Side-chain variation in a minibinder against a bacterial 3-keto-disaccharide hydrolase domain-containing protein

Target sequence: MRRIIIYVTAVLLSCSIGHAQERELFNGKNLDGWYIFLKERGKNNDPKRVFTVVDGMLKISGEEWGCLTSNESFSDYKLVLEFKWGGTNHPPRHKSARDCGLLVHSQGEDGAFGKTWMYSIEANIIEGGMGDFIVVGDKTDKFQITARIAPEKCKGCGVWDPKGKPCTINAGRINWSGRDPDWSDTLNFRGKNDLDKPVGEWNRMEVTAKGDKLDVVFNGVLVNQAYNVKPSSGKIQIQSEAAEIYFRKIVLASLK

Starting binder sequence: ISIEEEVLWHGDKEEAKEEFLKLLKKIVKQSKTPEALLEDIEDSKEYIKEFIEKLEKFEKEEQ

Computed backbone of the complex, before any changes:
């Protein structure tokens, strides 16, 4: 135990330049700093405990569509998530890819998109699509990204390639660099280049927002990058979309 | 967010029809028995309802 504590302390001290500004947005005990919004029930009405804390982890059951939304807005940050899939996937997605999602720069009214989400930019958390960008917007330039894309390999969307050509969207998605062109919305999907861990094992996603740029690193690999991102600030939301998922870490470090 | 949700909220009429047809084909393909088919239809009813409502909205707009 003391050796483990010493290593953790040494790691934290060796990163001290960032730690004075680091915040545990999830405190491991409760949902202080967040509110719940369910598609069918509204704000802070969660009788089934779709969002709860179990054994120091945020558990999202997936039973109802909704999100956990930060009370605060953020800009210029690095956000670190550590999460694992549970075993359960609820109707209507019980045979579909396990789906969650990180919404950043969320602004405006609860439920503005699909009666469920604030308008935002998404870094997706879905089997086969870890780090896909989605513009969760109103089809105006208020919510918009630019990313470099490779020649078309998937229907209706680009795949991020740092050597590709610029593509600006205010709706739709930019797929992560390793997205399997044969991806299907199927439970347990694992593509040829997929980085997602087996169900029950921990994944790490790092999202860096600096100025008008967004970077996504998933399990140590830079998988997507956007610039000219609008907006460049807002709330953070974690989605419930049928799949059981656990988070042990939601940590934000300021880059201001 | 899934492709179904993107199409339900941002898709045009043709995208909605295409995605709805894909959903229906998936349900039929996955269901190995009549009992499984009924279960899968019931389990998908919210998506089916949403696609029907979206397509009805397009029809009204064309009138």
């Amino acid at each position: 135990m003391r050796r483990i504590i010493i290593y953790v302390t040494a790691v934290l001290l060796s990163c001290s330049i960032g730690h004075a500004q680091e915040r545990e947005l999830f405190n491991g005990k409760n949902l202080d700093g967040w509110y719940i919004f369910l598609k069918e029930r509204g704000k802070n009405n969660d009788p089934k405990r779709v969002f709860t804390v179990v054994d120091g982890m945020l558990k999202i059951s997936g039973e109802e569509w909704g999100c956990l939304t930060s009370n605060e807005s953020f800009s210029d940050y690095k956000l670190v998530l550590e999460f694992k899939w549970g075993g359960t996937n609820h109707p209507p997605r019980h045979k579909s890819a396990r789906d969650c999602g990180l919404l950043v720069h969320s602004q405006g009214e609860d439920g503005a998109f699909g009666k469920t989400w604030m308008y935002s930019i998404e870094a997706n958390i879905i089997e086969g699509g870890m780090g896909d960008f989605i513009v969760v917007g109103d089809k105006t330039d208020k919510f918009q990204i630019t990313a470099r894309i490779a020649p078309e390999k998937c229907k209706g969307c680009g795949v991020w390639d740092p050597k590709g050509k610029p593509c600006t969207i205010n709706a739709g998605r930019i797929n992560w660099s390793g997205r399997d062109p044969d991806w299907s919305d199927t439970l347990n999907f694992r593509g040829k280049n997929d980085l997602d861990k087996p169900v029950g094992e921990w994944n790490r996603m790092e999202v860096t927002a600096k100025g008008d740029k967004l970077d996504v690193v998933f399990n140590g690999v830079l998988v997507n990058q956007a610039y000219n991102v609008k907006p460049s600030s807002g709330k953070i939301q974690i989605q419930s979309e049928a799949a059981e998922i656990y988070f042990r870490k939601i940590v934000l470090a300021s880059l201001k | 967010i899934s492709i179904e949700e993107e199409v339900l909220w941002h898709g045009d009429k043709e995208e909605a029809k295409e995605e709805f047809l894909k959903l229906l084909k998936k349900i039929v393909k996955q269901s190995k028995t009549p009992e499984a088919l009924l279960e899968d239809i019931e389990d998908s009813k919210e998506y089916i309802k949403e696609f029907i409502e979206k397509l009805e909205k397009f029809e009204k707009e064309e009138q």

All structures and binding effects described here were predicted by computation, not measured in a laboratory.

1. The I1R/K22Y variant's predicted engagement with the target faded sharply. Binder Ile1 had rested against target Trp117, Glu122 and Val136 amid a network of backbone hydrogen bonds, whereas binder Lys22 had no stable contact. The variant could not be placed reliably on the target. Disruption at position 1 seemed the likelier cause, and the starting design remained the current lead.

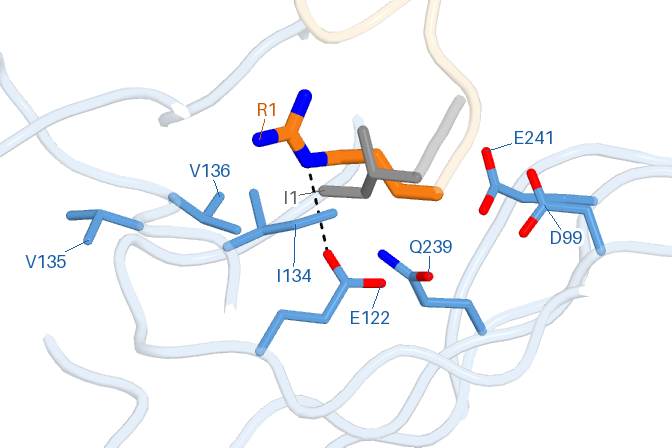
I1R near target Glu122, Val136 and Glu241, with the old side chain gray, the new one orange and target residues blue. Only one of the repeated predictions is pictured each time, with dashes for its possible hydrogen bonds; only those that persist from model to model count as bonds in the text.

2. The likely effect of D40L/D43L was that binding became neither stronger nor weaker. In the binder's third helix, both aspartates had hydrogen-bonded to target His94, and Asp40 had formed a salt bridge with target Lys95. Leu40 instead lay against target His94, and Leu43 against target Pro91. Nonpolar packing may have offset the lost polar bonds, but the swaps were not kept.

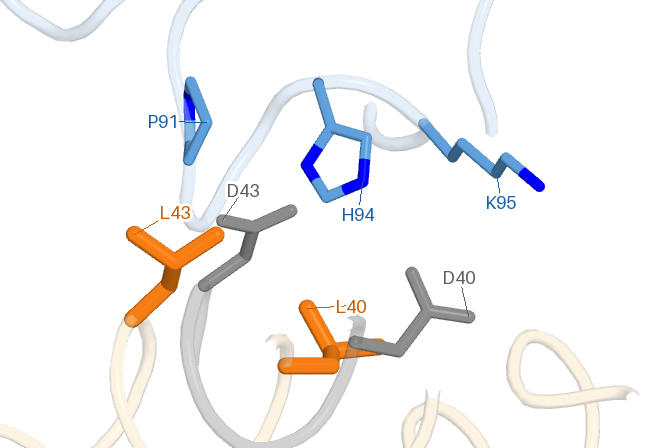
D40L/D43L beside target Pro91, His94 and Lys95.

3. The A36E/E50Q variant's computed affinity was higher than that of the current lead. Binder Ala36 had made no lasting contact, while Glu36 brought a negative charge just within reach of target Lys95. Gln50 gave up a salt bridge to target Lys39 and only grazed it. These contacts did not clearly explain the gain. Both swaps were carried forward.

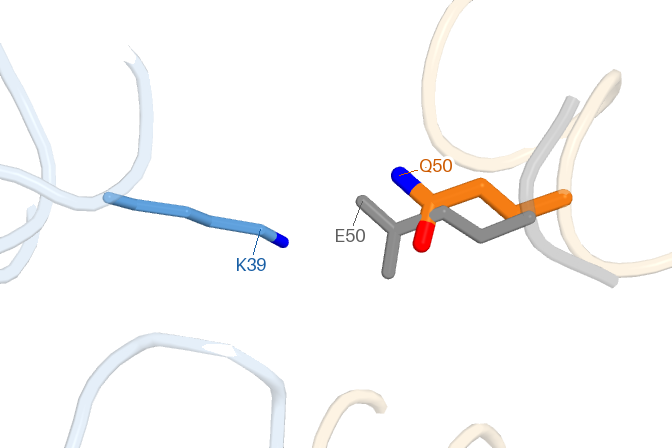
E50Q beside target Lys39.

4. When K26E/D40E was introduced into the current lead, predicted binding declined. Lys26, in the binder's second helix, had hydrogen-bonded to target Ser96 and the backbone of Asp185; glutamate, which cannot donate such bonds, found no steady partner. Binder Glu40 kept the salt bridge to target Lys95 but lost the bond to His94. Losing the lysine was plausibly the greater cost, and the pair was dropped.

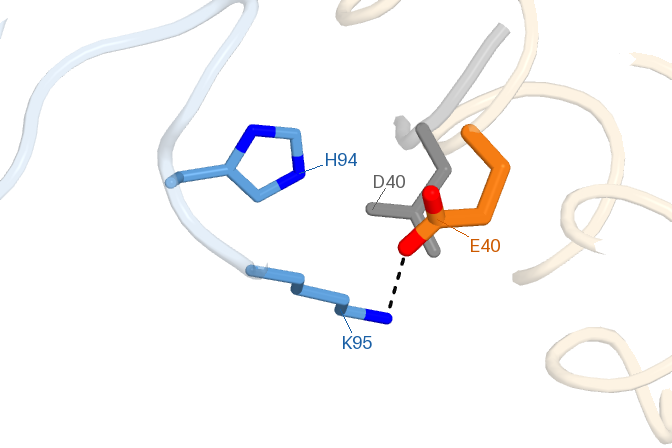
D40E beside target His94 and Lys95.

5. With W9V/H10V, modelled binding dropped steeply. At the end of the binder's first helix, Trp9 had covered target Phe113 and Gly114, while neighbouring His10 had hydrogen-bonded to target Gly137 and Lys139. Val9 retained only Phe113, Val10 scarcely reached Lys139, and the binder shifted on the target. The valines, probably too small for this patch and incapable of side-chain hydrogen bonds, were discarded.

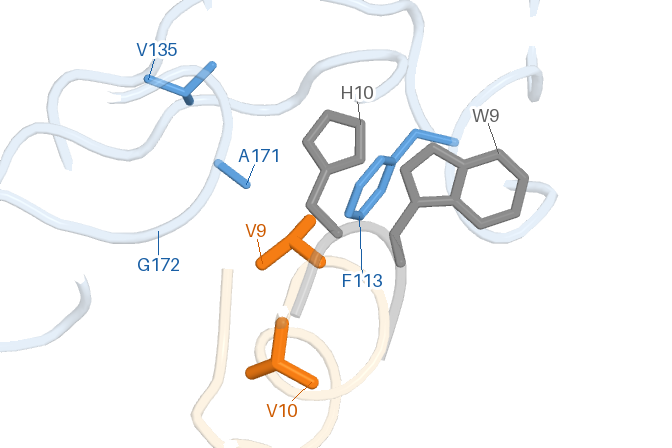
W9V/H10V near target Phe113, Ala171 and Gly172, with the old binder laid onto the new pose.

6. The K26Y/D43Y variant looked, in prediction, like a worse binder than the current lead. Binder Tyr43 met target Pro91 and His94 much as aspartate had. Tyr26 leaned on target Lys95 and bonded to its backbone, but lost the links to Ser96 and Asp185. The new contacts apparently did not replace those of lysine, and the current lead stood.

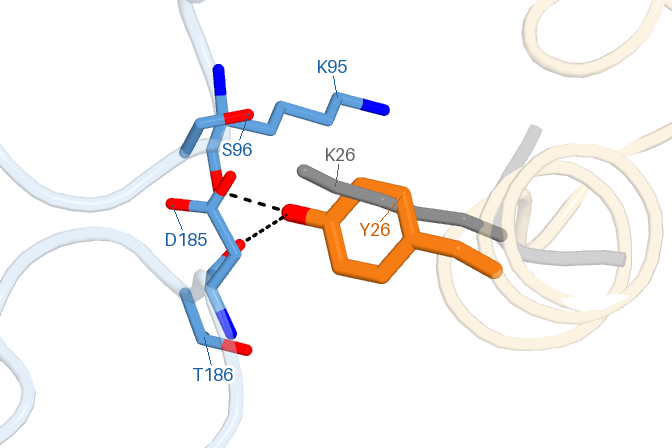
K26Y among target Lys95, Ser96, Asp185 and Thr186.

7. The I3Y/E5L variant's predicted engagement with the target remained steady. Binder Tyr3 lay against target Arg173 and Trp183, which isoleucine had only brushed. Leu5 removed a negative charge near target Glu241 and packed against Trp65, Trp117 and Glu241, but forfeited a hydrogen bond to Trp65. Gains and losses may have cancelled, and neither swap was retained.

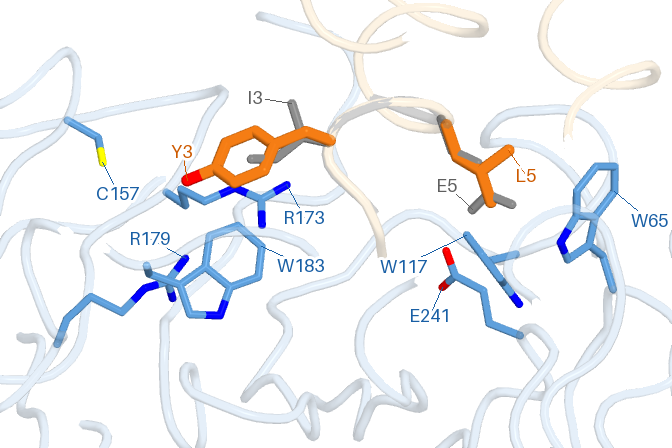
I3Y/E5L with target Trp65, Trp117, Arg173, Trp183 and Glu241.

8. The expected effect of E5K/E6S was much weaker binding. Binder Lys5 still touched target Trp65, but lost the hydrogen bond and placed a positive charge near target Lys39. Binder Glu6 had formed a salt bridge with target Arg173 and bonded to the backbone of Gly172; the short serine did neither. Both repulsion and lost bonds could have contributed, and the variant was set aside.

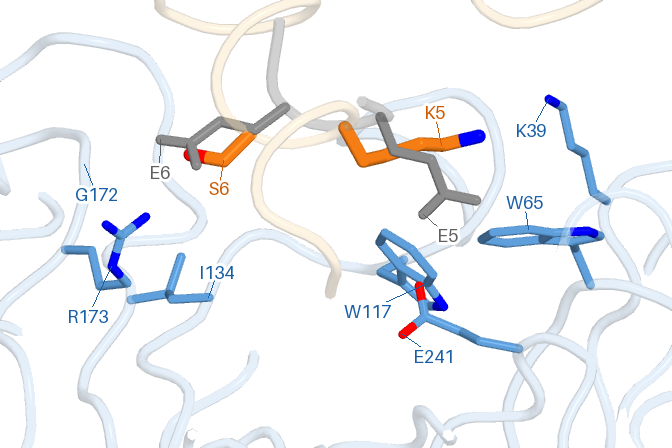
E5K/E6S with target Lys39, Trp65, Gly172 and Arg173.

9. The modelled affinity of I3W/E4I exceeded that of the current lead. Binder Trp3 turned a marginal contact with target Arg173 into firmer packing. Ile4 surrendered the glutamate's salt bridge to target Arg93, but also removed a negative charge beside target Asp185, which it now only skimmed. Either the packing or the relief of repulsion may have helped, and this variant became the current lead.

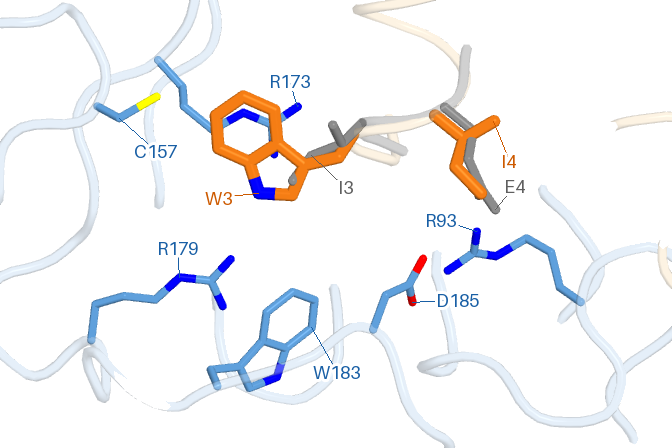
I3W/E4I with target Arg93, Arg173, Trp183 and Asp185.

10. When S2Y/E6T was introduced, computed binding declined. Binder Tyr2 preserved the serine's backbone hydrogen bond to target Asp99 and added contacts with Arg93 and Glu241. Binder Thr6 touched target Phe113 but could not reproduce the glutamate's salt bridge to Arg173. That loss echoed step 8, although the bulk of tyrosine might also have mattered. The current lead was unchanged.

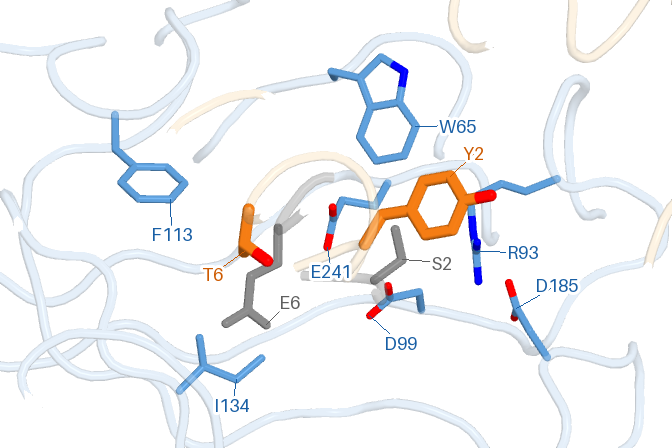
S2Y/E6T with target Arg93, Asp99, Phe113 and Glu241.

11. With K26G/Q30M, binding fell according to the model. Glycine removed the binder side chain that had bonded to target Ser96 and the backbones of Lys95 and Asp185, and may also have loosened the helix. Binder Met30 rested on target Thr186, whereas glutamine had rested on Lys95. The result again suggested a role for binder Lys26, and the swaps were rejected.

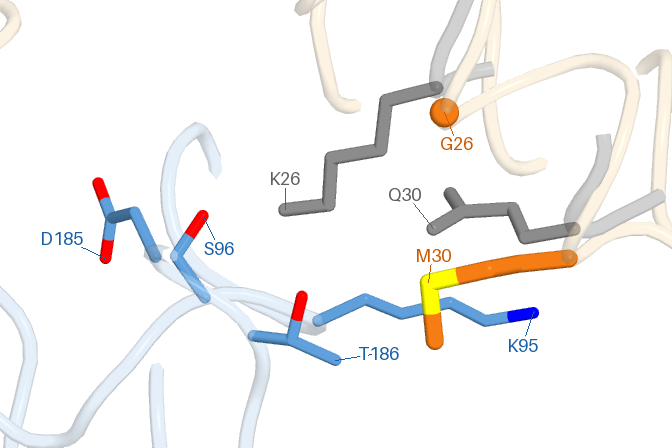
K26G/Q30M near target Lys95, Ser96, Asp185 and Thr186.

12. The I1K/Y47W variant was predicted to bind neither better nor worse than the current lead. Like isoleucine, binder Lys1 lay against target Trp117 and Val136, and it kept much of the backbone bonding, so positive charge alone seemed not to explain step 1. Binder Trp47 stayed on target Pro92 but exchanged Arg93 for Trp65. The salt bridge from binder Glu6 disappeared without a net penalty. Neither swap was adopted.

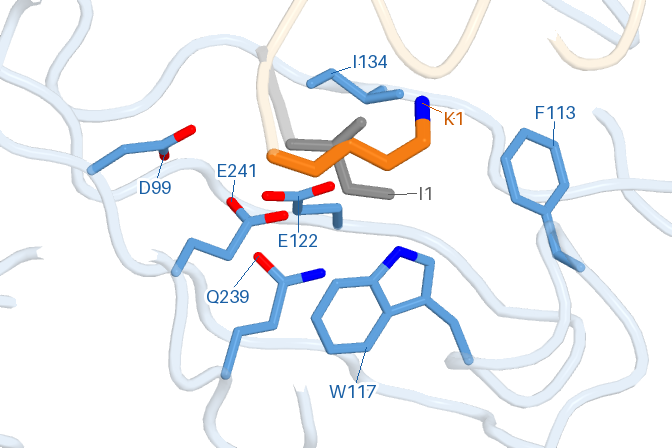
I1K among target Asp99, Phe113, Trp117 and Glu122.

13. The E5I/Q50E variant's modelled engagement held steady. Binder Ile5 maintained contact with target Trp65 without the glutamate's charge near Glu241, and binder Glu50 regained its salt bridge to target Lys39. The contacts left unclear why two apparently favorable changes yielded nothing, though binder Lys26 and Asp43 lost hydrogen bonds to the target backbone. The current lead was retained.

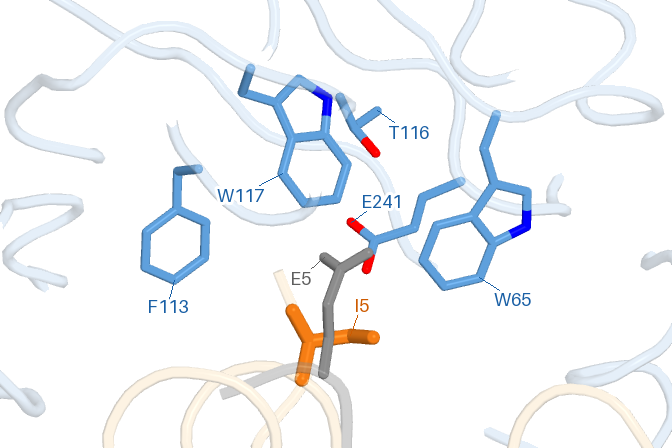
E5I beside target Trp65, Trp117 and Glu241.

14. The predicted effect of W3I/E5N was stronger binding. The restored binder Ile3 still met target Arg173, so that contact did not require tryptophan. Asn5 stayed against target Trp65 with no charge to repel Glu241, and binder Trp9 gained contact with target Thr116 and Trp117. Since variants bearing Leu5 or Ile5 had brought no gain, asparagine's compact, polar side chain may have mattered beyond its neutrality, although neither swap was tested alone. Both were carried forward.

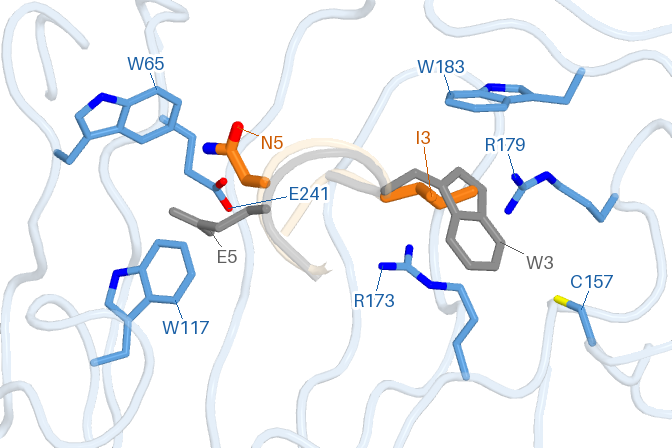
W3I/E5N with target Trp65, Trp117, Arg173 and Glu241.

15. The S2H/W9F variant's computed affinity was far lower than that of the current lead. Binder His2 traded the serine's hydrogen bond to target Arg93 for one to Asp185 and pressed against Trp183, while binder Ile3 lost contact with target Arg173. Phe9 touched target Phe113 and Gly114 but lacked tryptophan's reach to Trp65, Thr116 and Trp117. The smaller ring, crowding at position 2, or both could have been responsible, and the pair was not kept.

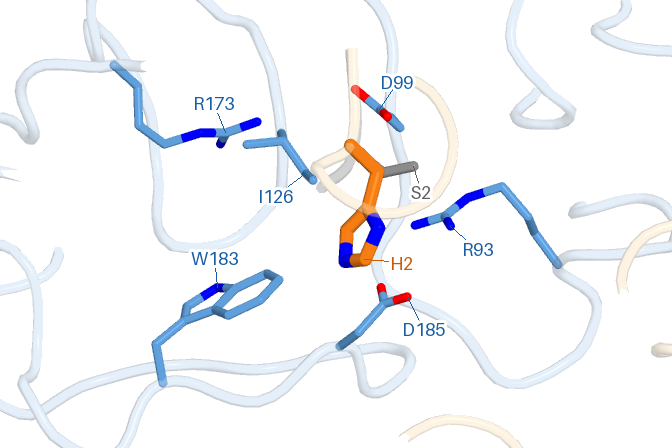
S2H among target Arg93, Asp99, Trp183 and Asp185.

The best design overall came from step 14. It differed from the start by E4I/E5N/A36E/E50Q and was predicted to bind far better, with a confidently modelled interface.

Final binder sequence: ISIINEVLWHGDKEEAKEEFLKLLKKIVKQSKTPEELLEDIEDSKEYIKQFIEKLEKFEKEEQ

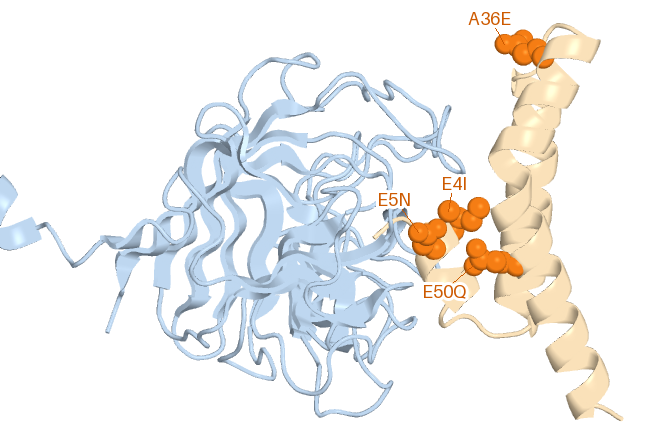
The final complex, with the target pale blue, the binder pale orange and side chains that differ from the start as orange spheres.

The predictions favored a binder anchored by its N-terminal segment, although paired swaps left each residue's role an inference. Ile1 supplied aliphatic packing against target Trp117 and Val136 together with backbone hydrogen bonds, followed by a small Ser2 and a hydrophobic residue at position 3. Uncharged Ile4 and Asn5 avoided repulsion from target Asp185 and Glu241, while acidic Glu6 paired with target Arg173. The broad ring of Trp9 covered the target's Trp65 and Trp117 patch, and His10 bonded to target Gly137 and Lys139.

Further along the binder, the predictions favored Lys26 as a hydrogen-bond donor and acidic Glu36 near target Lys95, while positions 40, 43, 47 and 50 appeared more tolerant. They disfavored variants that shrank Trp9 and His10, replaced Glu6 or Lys26, enlarged Ser2, or carried arginine at position 1 or lysine at position 5.